Client: This site on the DUF4286 family protein from Porphyromonas gingivalis mixes greasy helix and strand surfaces with charged side chains and exposed backbone. How can an antibody Fv cover the nonpolar parts while satisfying the polar ones?

Target: MVLYNITWVTEAAVEETLIDYLRSTFIPSVVSDGSMHSPALHRIEKGAQEEGVSLALHFFADQSTDIDEYWCGPGAKHIATLIGKFGNRVMGFATTMRRIEL

Starting Fv: VH: DVKLVESGGGLVKLGGSLKLSCAASGFNFKLYLQSWVRQTPEKRLELVAVISMSGSTTYYPDTVKGRFTISRDNAQNTLYLQMSSLKSEDTALYYCARASLFHFFSIDYWGQGTTLTVSS VL: DVVMTQTPLSLPVSLGDQASISCRSSQSLLDSDGNNFLHWYLQKPGQSPKLLIYKVSILASGVPDRFSGSGSGTDFTLKISRVEAEDLGVYFCSQSEERPYTFGGGTKLEIK

In silico complex, binder last:
């Protein structure tokens, strides 16, 4: 079980619009493609001196190779559409994590 | 700071072999696609190899397919290019190049390059 | 392979001029979702290329807003509203829609 996290970084003025888009369009599109499941979205808490907004969007996949194939294929198109809507006011980067059983 | 530092370039005879290395630092290497791009003496840019984040998928243009092999070591943050059956057309400056899904496979960071010269 | 053709090959300018560089692809770069995977790089003298614009019109971090990109399908344009000395060098377009990803031949922006 592998967790794929996309951290979205944006300005405070853009946050609500980005969350609405993630909820209504991006997340449903990714889940309906069938390779990613169990989405979760969190705001990353920041210190008083930190600016901007960071959102953590999580998906699970069964294997790392599923992540490569999906995000280099159909997933890339969904990211391209999101970035096309928000321009350089939204940046993204990804982190892959392996689940450790407790 | 993001750094990509190529090494292993040099002078090689026709039909020879050479392995290039690229040391990556300042970012989470395993989360990026990596590639090799060469700049010919005529200043043309040519992609010569791409490798996926986990290393599971590679691709090459026909000009180098079967002669070049890209690989990566995510534990050592290192990218490699094994070249064989070298031709005079392979003479170029070879860049280690980071590609980002979030820049739609454009190259968002280039190393300084290492020079390969193929002589008769 | 998708052939990327840039015009002009050389563009002499005076500082402060507007500049325009054309890039044409041998086939449409427009995907089924309406995206064009077309990018621009600047190689300043003695330096490695650097990403300038990605996905037609999105400025890379730190790129001043005097740069703009436009176009769709097969025809794309990079514009500089007011050329500064730091803008001199060779501009390359590239596509990442179809493998192998390919580059234009370059356009040299230089002082008259």
């Amino acid at each position: 079980m592998v967790l794929y996290n996309i951290t979205w970084v944006t300005e405070a003025a853009v946050e609500e619009t980005l969350i609405d888009y993630l909820r209504s369009t991006f997340i449903p599109s990714v889940v309906s493609d069938g390779s990613m499941h169990s989405p979760a979205l969190h705001r990353i808490e920041k210190g008083a001196q930190e600016e901007g907004v960071s959102l953590a969007l999580h998906f699970f996949a069964d294997q790392s190779t599923d992540i490569d194939e999906y995000w280099c294929g159909p997933g890339a198109k969904h990211i391209a559409t999101l970035i096309g809507k928000f321009g350089n006011r939204v940046m993204g980067f990804a982190t892959t994590m392996r689940r450790i059983e407790l | 700071d993001v750094k990509l530092v190529e090494s292993g370039g040099g002078l090689v005879k026709l039909g020879g072999s050479l392995k290039l290395s690229c040391a990556a630092s300042g970012f989470n290497f395993k989360l990026y696609l990596q590639s090799w791009v060469r700049q010919t003496p005529e200043k043309r840019l040519e992609l010569v190899a791409v490798i996926s984040m986990s290393g599971s998928t590679t691709y090459y243009p026909d000009t180098v397919k079967g002669r070049f092999t890209i690989s990566r070591d995510n534990a050592q943050n290192t990218l490699y290019l094994q070249m064989s059956s070298l031709k005079s057309e392979d003479t170029a400056l070879y860049y280690c190049a980071r590609a980002s899904l979030f820049h739609f496979f454009s190259i968002d960071y280039w190393g300084q390059g290492t020079t390969l010269t193929v002589s008769s | 392979d998708v052939v990327m053709t840039q015009t002009p090959l050389s563009l002499p300018v005076s500082l402060g001029d507007q500049a325009s560089i054309s890039c044409r692809s041998s086939q449409s770069l427009l995907d089924s979702d309406g995206n064009n995977f077309l990018h621009w790089y600047l190689q300043k003298p003695g330096q490695s290329p650097k990403l300038l614009i990605y996905k037609v019109s999105i400025l890379a971090s730190g790129v001043p807003d005097r740069f703009s990109g436009s176009g769709s399908g097969t025809d794309f344009t990079l514009k500089i509203s007011r050329v500064e000395a730091e803008d001199l060098g060779v501009y390359f377009c590239s596509q990442s829609e179809e493998r192998p990803y390919t580059f234009g031949g370059g356009t040299k922006l230089e002082i008259k």

Consultant: Every structure and binding outcome here is a computational estimate, and none has been measured. HC and LC mark the antibody's heavy and light chain residues, numbered sequentially along each chain; residues without a prefix are the target's.

Client: The first candidate has threonine in place of HC Phe102, which nestles against Ile6, Trp8, Ile79, Gly92, Phe93 and Ala94. Suppose I claim it binds better than the start. Do you agree?

Consultant: I disagree; it is predicted to bind far worse. No reliable pose emerges. Small, polar threonine probably cannot fill the hydrophobic pocket between helix and strands.

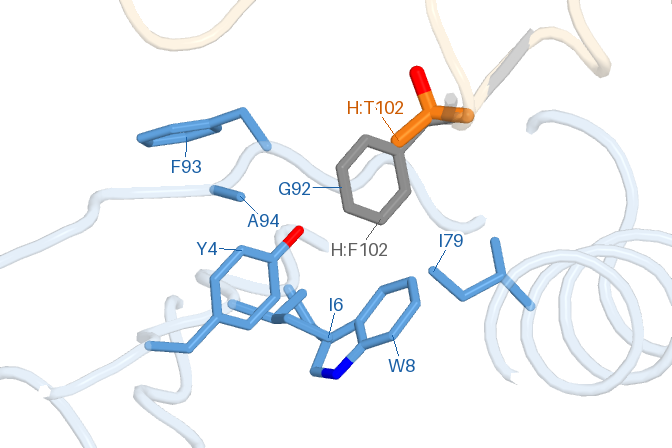
Threonine (orange) in place of HC Phe102 (gray), overlaid on the earlier pose, with target residues including Ile6, Trp8 and Phe93 in blue. Dashes in these pictures mark polar contacts in a single prediction; the text goes by what most predictions agree on, which may be fewer bonds.

Client: Take asparagine in place of both LC Asp31, which grazes Lys77, and LC Tyr54, a framework residue with no lasting target contact. Is binding preserved?

Consultant: No, predicted binding is reduced. The pose is too uncertain for contacts to explain it. Losing a negative charge near Lys77 might matter, as might losing the tyrosine's support for nearby loops.

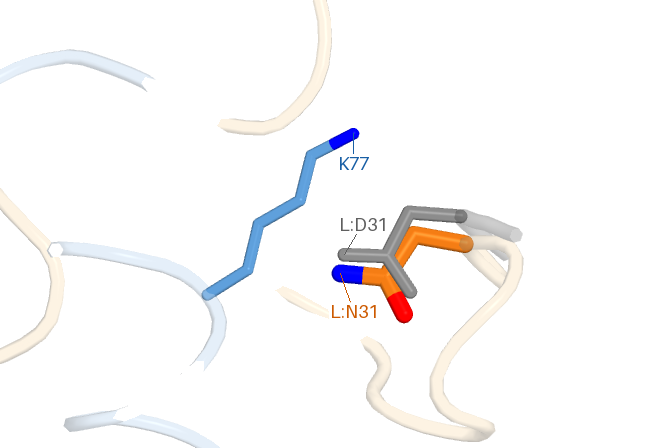
Asparagine in place of LC Asp31, with target Lys77.

Client: HC Phe105 rests on Cys72 and Ala76, and LC Asn35 on Ala80. Would aspartate in place of the first and serine in place of the second disrupt binding?

Consultant: Yes, severely, by the prediction, which finds no trustworthy arrangement. Putting a charge against a nonpolar patch is the likelier cause, though the serine may contribute.

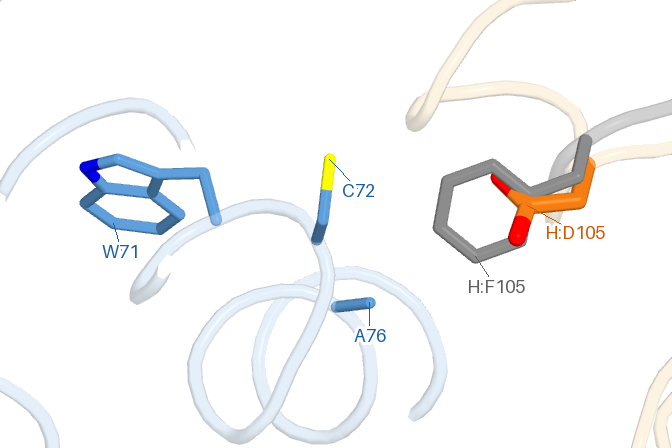
Aspartate in place of HC Phe105, with target Trp71, Cys72 and Ala76.

Client: Consider serine in place of HC Met53, which touches Asp68 and Cys72, with tyrosine in place of the pocket residue HC Phe102. I claim this beats the running best. Agree or disagree?

Consultant: Disagree; computed binding is much worse, with no dependable pose. The pocket may offer tyrosine's hydroxyl no room or partner, but losing the methionine could also be responsible.

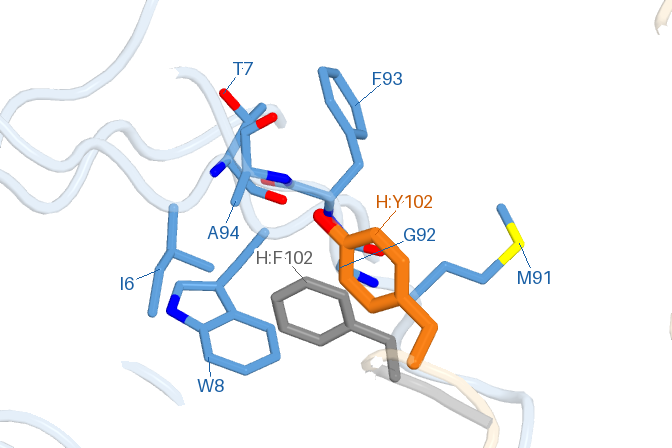
Tyrosine in place of HC Phe102, overlaid on the earlier pose, with target Ile6, Trp8 and Gly92.

Client: HC Phe104 lies against Ile79, Ala80 and Ile83, and LC Ile58 against Gly87 and Asn88. Is binding preserved with arginine and glutamine in their respective places?

Consultant: No, it is predicted to fall sharply, so the start remains the running best. The new contacts cannot be placed with confidence. Both substitutions make greasy positions polar, and arginine seems especially ill suited to that helix face.

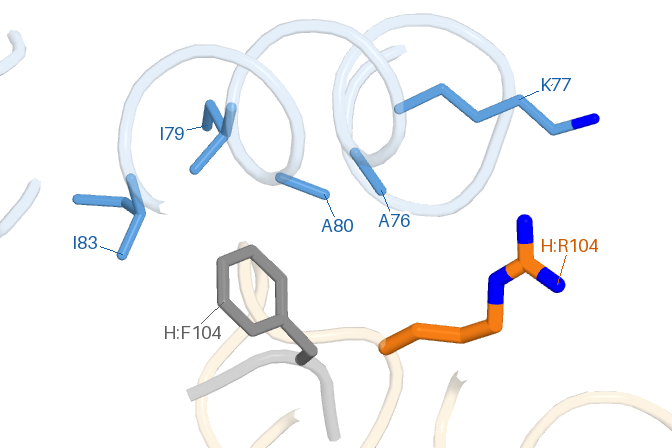
Arginine in place of HC Phe104, overlaid on the earlier pose, with target Ile79, Ala80 and Ile83.

Client: HC Ser54 hydrogen bonds to Asp68 through both side chain and backbone. Would alanine in its place disrupt binding, together with leucine in place of LC Ile58 beside Gly87 and Asn88?

Consultant: No, the pair enhances modelled binding and becomes the running best. HC Ala54 keeps the backbone bond, and LC Leu58 touches only Gly87. HC Met53 stops packing against Asp68, while HC Ser56 gains a backbone bond to it and contact with Thr65. The heavy chain loop may settle better around the carboxylate, though neither substitution can be credited alone.

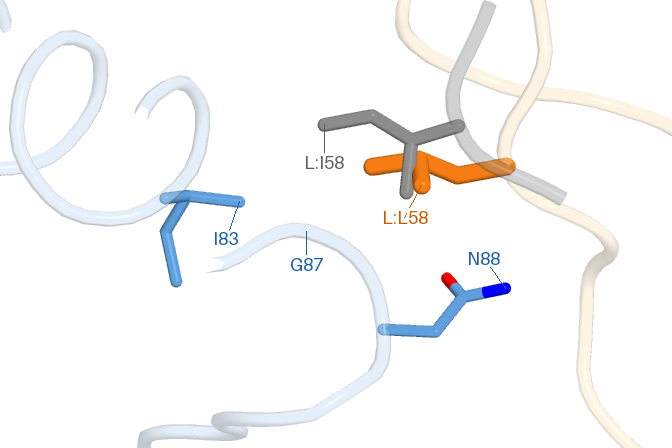
Leucine in place of LC Ile58, with target Ile83, Gly87 and Asn88.

Client: Now asparagine in place of HC Ser56, that partner of Thr65 and Asp68, and tryptophan in place of HC Phe102 in the pocket. Would you agree that this binds better?

Consultant: No, it is expected to bind worse. HC Asn56 only brushes Ser64, Thr65 and Asp68, without the hydrogen bonds. HC Trp102 occupies the pocket but loses Ala94, while HC Leu31 leaves Thr95 and HC Met53 leaves Cys72. Either the lost bonds or displacement by the larger ring could explain it.

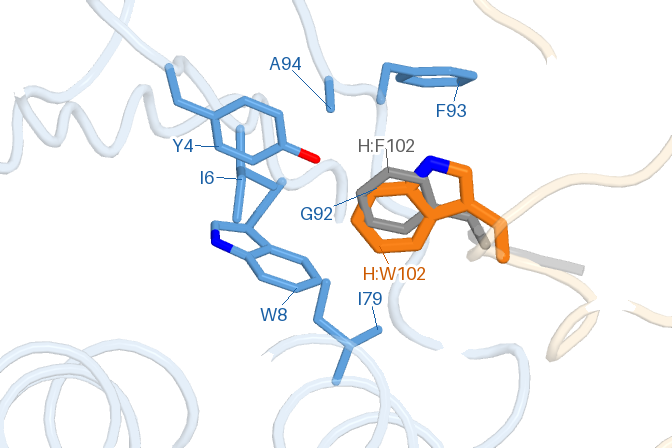
Tryptophan in place of HC Phe102, with target Ile6, Trp8, Ile79 and Ala94.

Client: Is binding preserved with just leucine in place of HC Phe104, the ring on Ile79, Ala80 and Ile83?

Consultant: Preserved and improved, in the prediction, so this is the running best. Leucine itself keeps only Ala80, but LC Lys55 now meets Gly84 and LC Leu59 forms a backbone hydrogen bond to Asn88. A smaller hydrophobe may let the light chain approach more closely.

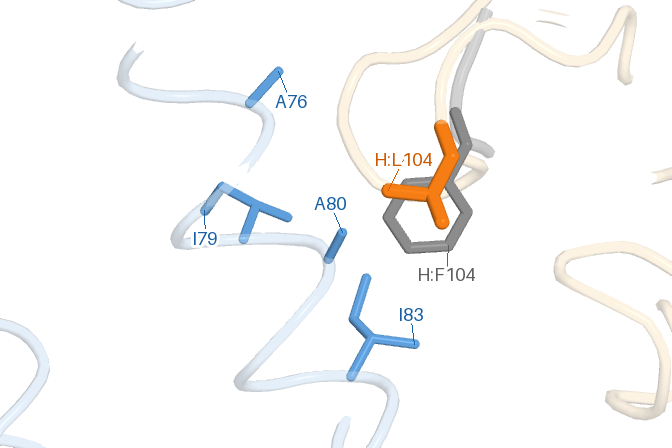
Leucine in place of HC Phe104, with target Ile79, Ala80 and Ile83.

Client: Take methionine in place of HC Phe102 in the pocket, and tyrosine in place of LC Asp31, which now forms a salt bridge with Lys77. Would they disrupt binding?

Consultant: Yes, computed binding weakens. Methionine reaches Ile6, Trp8, Ile79 and Gly92 but misses Phe93 and Ala94, and tyrosine merely skims Lys77. LC Glu97 takes over the salt bridge, HC Leu104 gains Ile79 and LC Lys55 gains Ala80. These gains apparently cannot offset a less well filled pocket, the lost aspartate, or both.

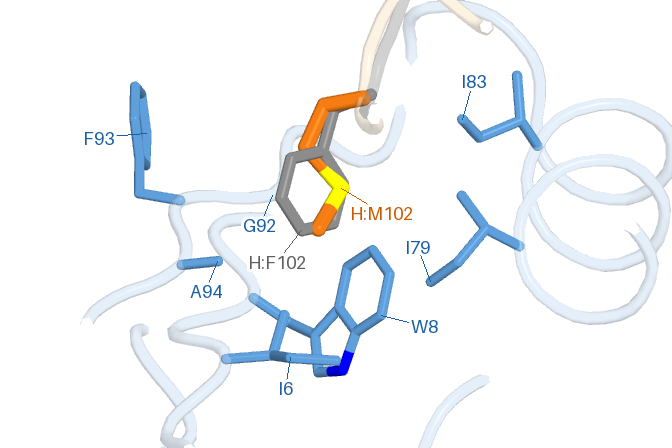
Methionine in place of HC Phe102, with target Ile6, Trp8, Phe93 and Ala94.

Client: This candidate has isoleucine in place of HC Leu101, which contacts Trp71, Ala76 and Ile79, and leucine in place of LC Arg99, which has no consistent target contact. I claim it is a better binder. Agreed?

Consultant: I disagree; it is predicted to be about equal, and neither substitution is kept. Isoleucine holds Trp71 and Ile79 but loses Ala76, and LC Leu99 finds no stable partner either. The patch seems to tolerate a similar aliphatic shape.

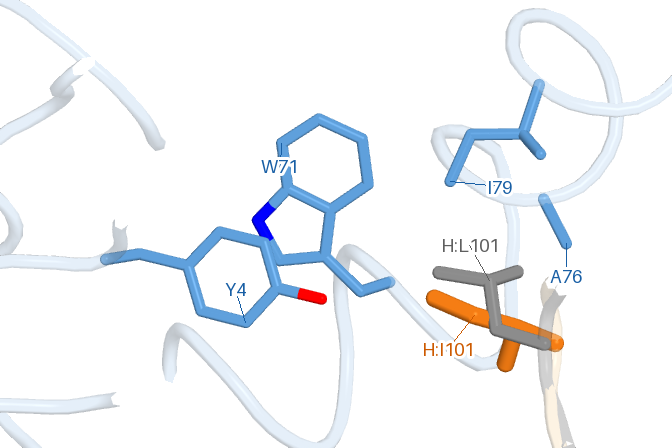
Isoleucine in place of HC Leu101, with target Trp71, Ala76 and Ile79.

Client: Is binding preserved with alanine in place of the pocket's HC Phe102 and leucine in place of LC Phe37, which leans on Ala80?

Consultant: No, expected binding is greatly reduced, and no convincing complex forms. A methyl group would leave the pocket largely empty, probably the main loss, although the light chain also gives up a ring.

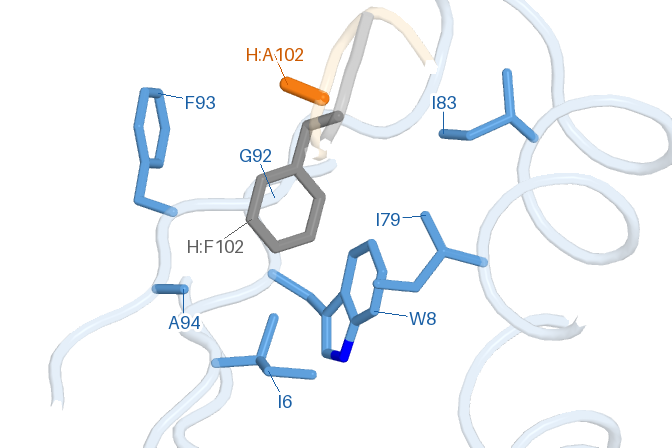
Alanine in place of HC Phe102, with target Ile6, Trp8, Ile79 and Phe93.

Client: Would binding be disrupted by isoleucine in place of HC Leu104, on Ala80, and glutamate in place of LC Asp31, paired with Lys77?

Consultant: Yes, modelled binding is weaker. Yet both interactions survive, HC Phe102 gains Ile83, LC Lys55 gains Ala80, and LC Asp33 hydrogen bonds to Thr81. The contacts don't explain the result. Isoleucine's branching near the backbone or glutamate's flexibility might carry a cost.

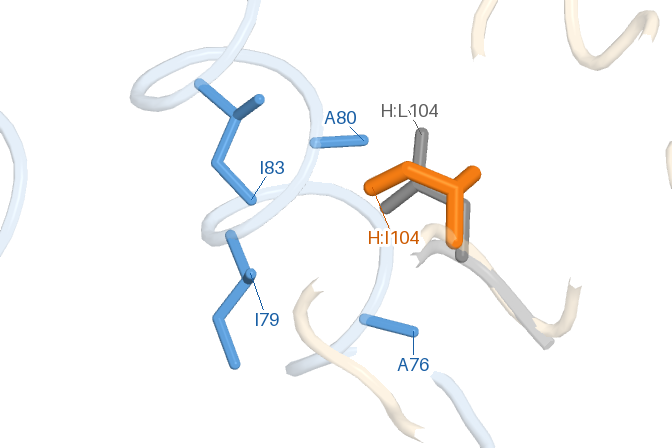
Isoleucine in place of HC Leu104, with target Ile79, Ala80 and Ile83.

Client: Consider tryptophan in place of LC Phe37, on Ala80, and phenylalanine in place of LC Lys55, on Gly84. My claim is that this outdoes the running best. Agree or disagree?

Consultant: Agree; it is predicted to bind better, and both substitutions carry forward. LC Trp37 spans Ala76 and Ala80, and LC Phe55 covers Ala80 and Gly84, although LC Asp31 loses its salt bridge to Lys77. Alanine and glycine leave a low, flat helix surface that probably suits broad rings.

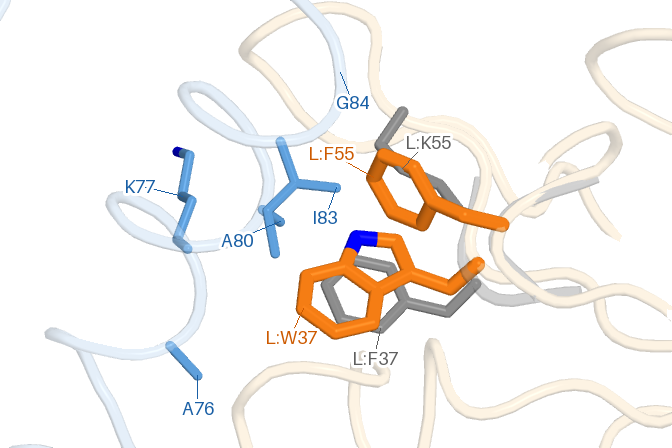
Phenylalanine in place of LC Lys55 and tryptophan in place of LC Phe37, with target Ala76, Ala80 and Gly84.

Client: HC Phe105 covers Cys72 and Ala76, while LC Asn35 touches Ala80 and now hydrogen bonds to Thr81. Is binding preserved with leucine and glycine in their respective places?

Consultant: No, it drops in the prediction. Neither new residue keeps a regular hold on the target, and HC Leu101 loses Ala76. Both replacements are probably too short to reach the helix.

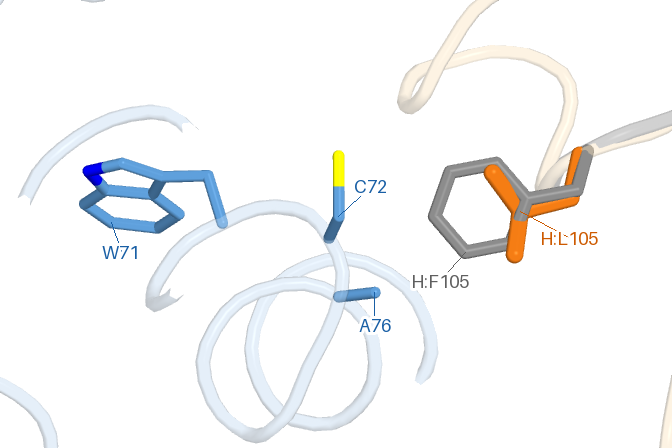
Leucine in place of HC Phe105, with target Trp71, Cys72 and Ala76.

Client: Take glycine in place of HC Asn28, which has no persistent target contact, and asparagine in place of HC Leu31, which sits on Thr95. Would they disrupt binding?

Consultant: No, they enhance predicted binding, giving a new running best. HC Asn31 hydrogen bonds to the backbone of Thr96, while HC Gly28 stays unengaged. LC Asp31 gains contact with Lys77, and LC Phe55 with Ile83. An amide plausibly suits exposed strand backbone better than leucine does, though glycine may also help the loop's shape.

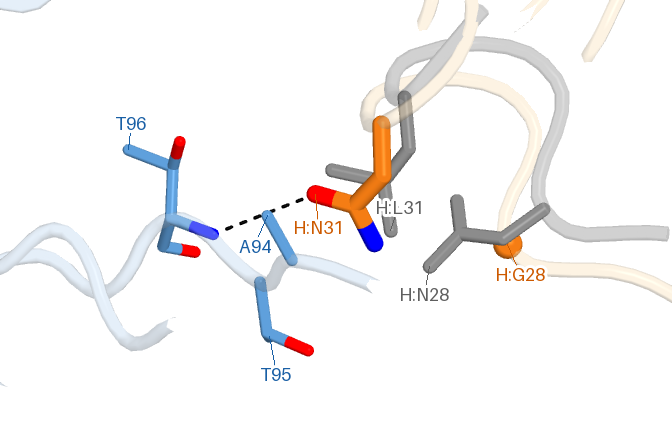
Asparagine in place of HC Leu31 and glycine in place of HC Asn28, with target Ala94, Thr95 and Thr96.

Client: Which design is best overall?

Consultant: That last candidate, which has a confidently modelled interface and is predicted to bind far better than the start. It carries HC Gly28, HC Asn31, HC Ala54 and HC Leu104, with LC Trp37, LC Phe55 and LC Leu58.

Its sequence: VH: DVKLVESGGGLVKLGGSLKLSCAASGFGFKNYLQSWVRQTPEKRLELVAVISMAGSTTYYPDTVKGRFTISRDNAQNTLYLQMSSLKSEDTALYYCARASLFHLFSIDYWGQGTTLTVSS VL: DVVMTQTPLSLPVSLGDQASISCRSSQSLLDSDGNNWLHWYLQKPGQSPKLLIYFVSLLASGVPDRFSGSGSGTDFTLKISRVEAEDLGVYFCSQSEERPYTFGGGTKLEIK

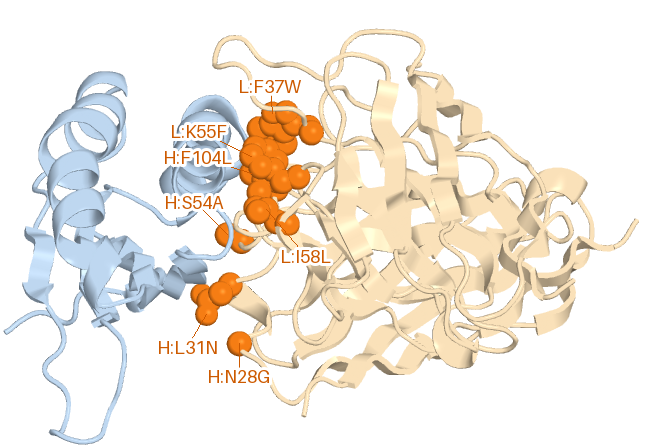
The final complex, with the target pale blue, the binder pale orange and side chains that differ from the start as orange spheres.

Client: So what does this target want from a binder?

Consultant: The predictions favor a hydrophobic centre: phenylalanine at HC 102 for the pocket by Ile6 and Trp8, leucine or isoleucine at HC 101, leucine at HC 104 and phenylalanine at HC 105. Beside it, they favor aromatic rings at LC 37 and LC 55 over the flat helix around Ala80.

At the rim they favor hydrogen bonds: HC Ser52, HC Ser56 and their loop's backbone to Asp68, HC Asn31 to the Thr96 backbone, and LC Asn35 to Thr81, with LC Asp31 kept near Lys77.

Most substitutions come in pairs, so the firmest preferences are phenylalanine over threonine at HC 102 and leucine over phenylalanine at HC 104. More tentatively, the predictions argue against any other change of size or polarity at HC 102, charges at HC 104 or HC 105, and shortening HC Phe105 and LC Asn35 together.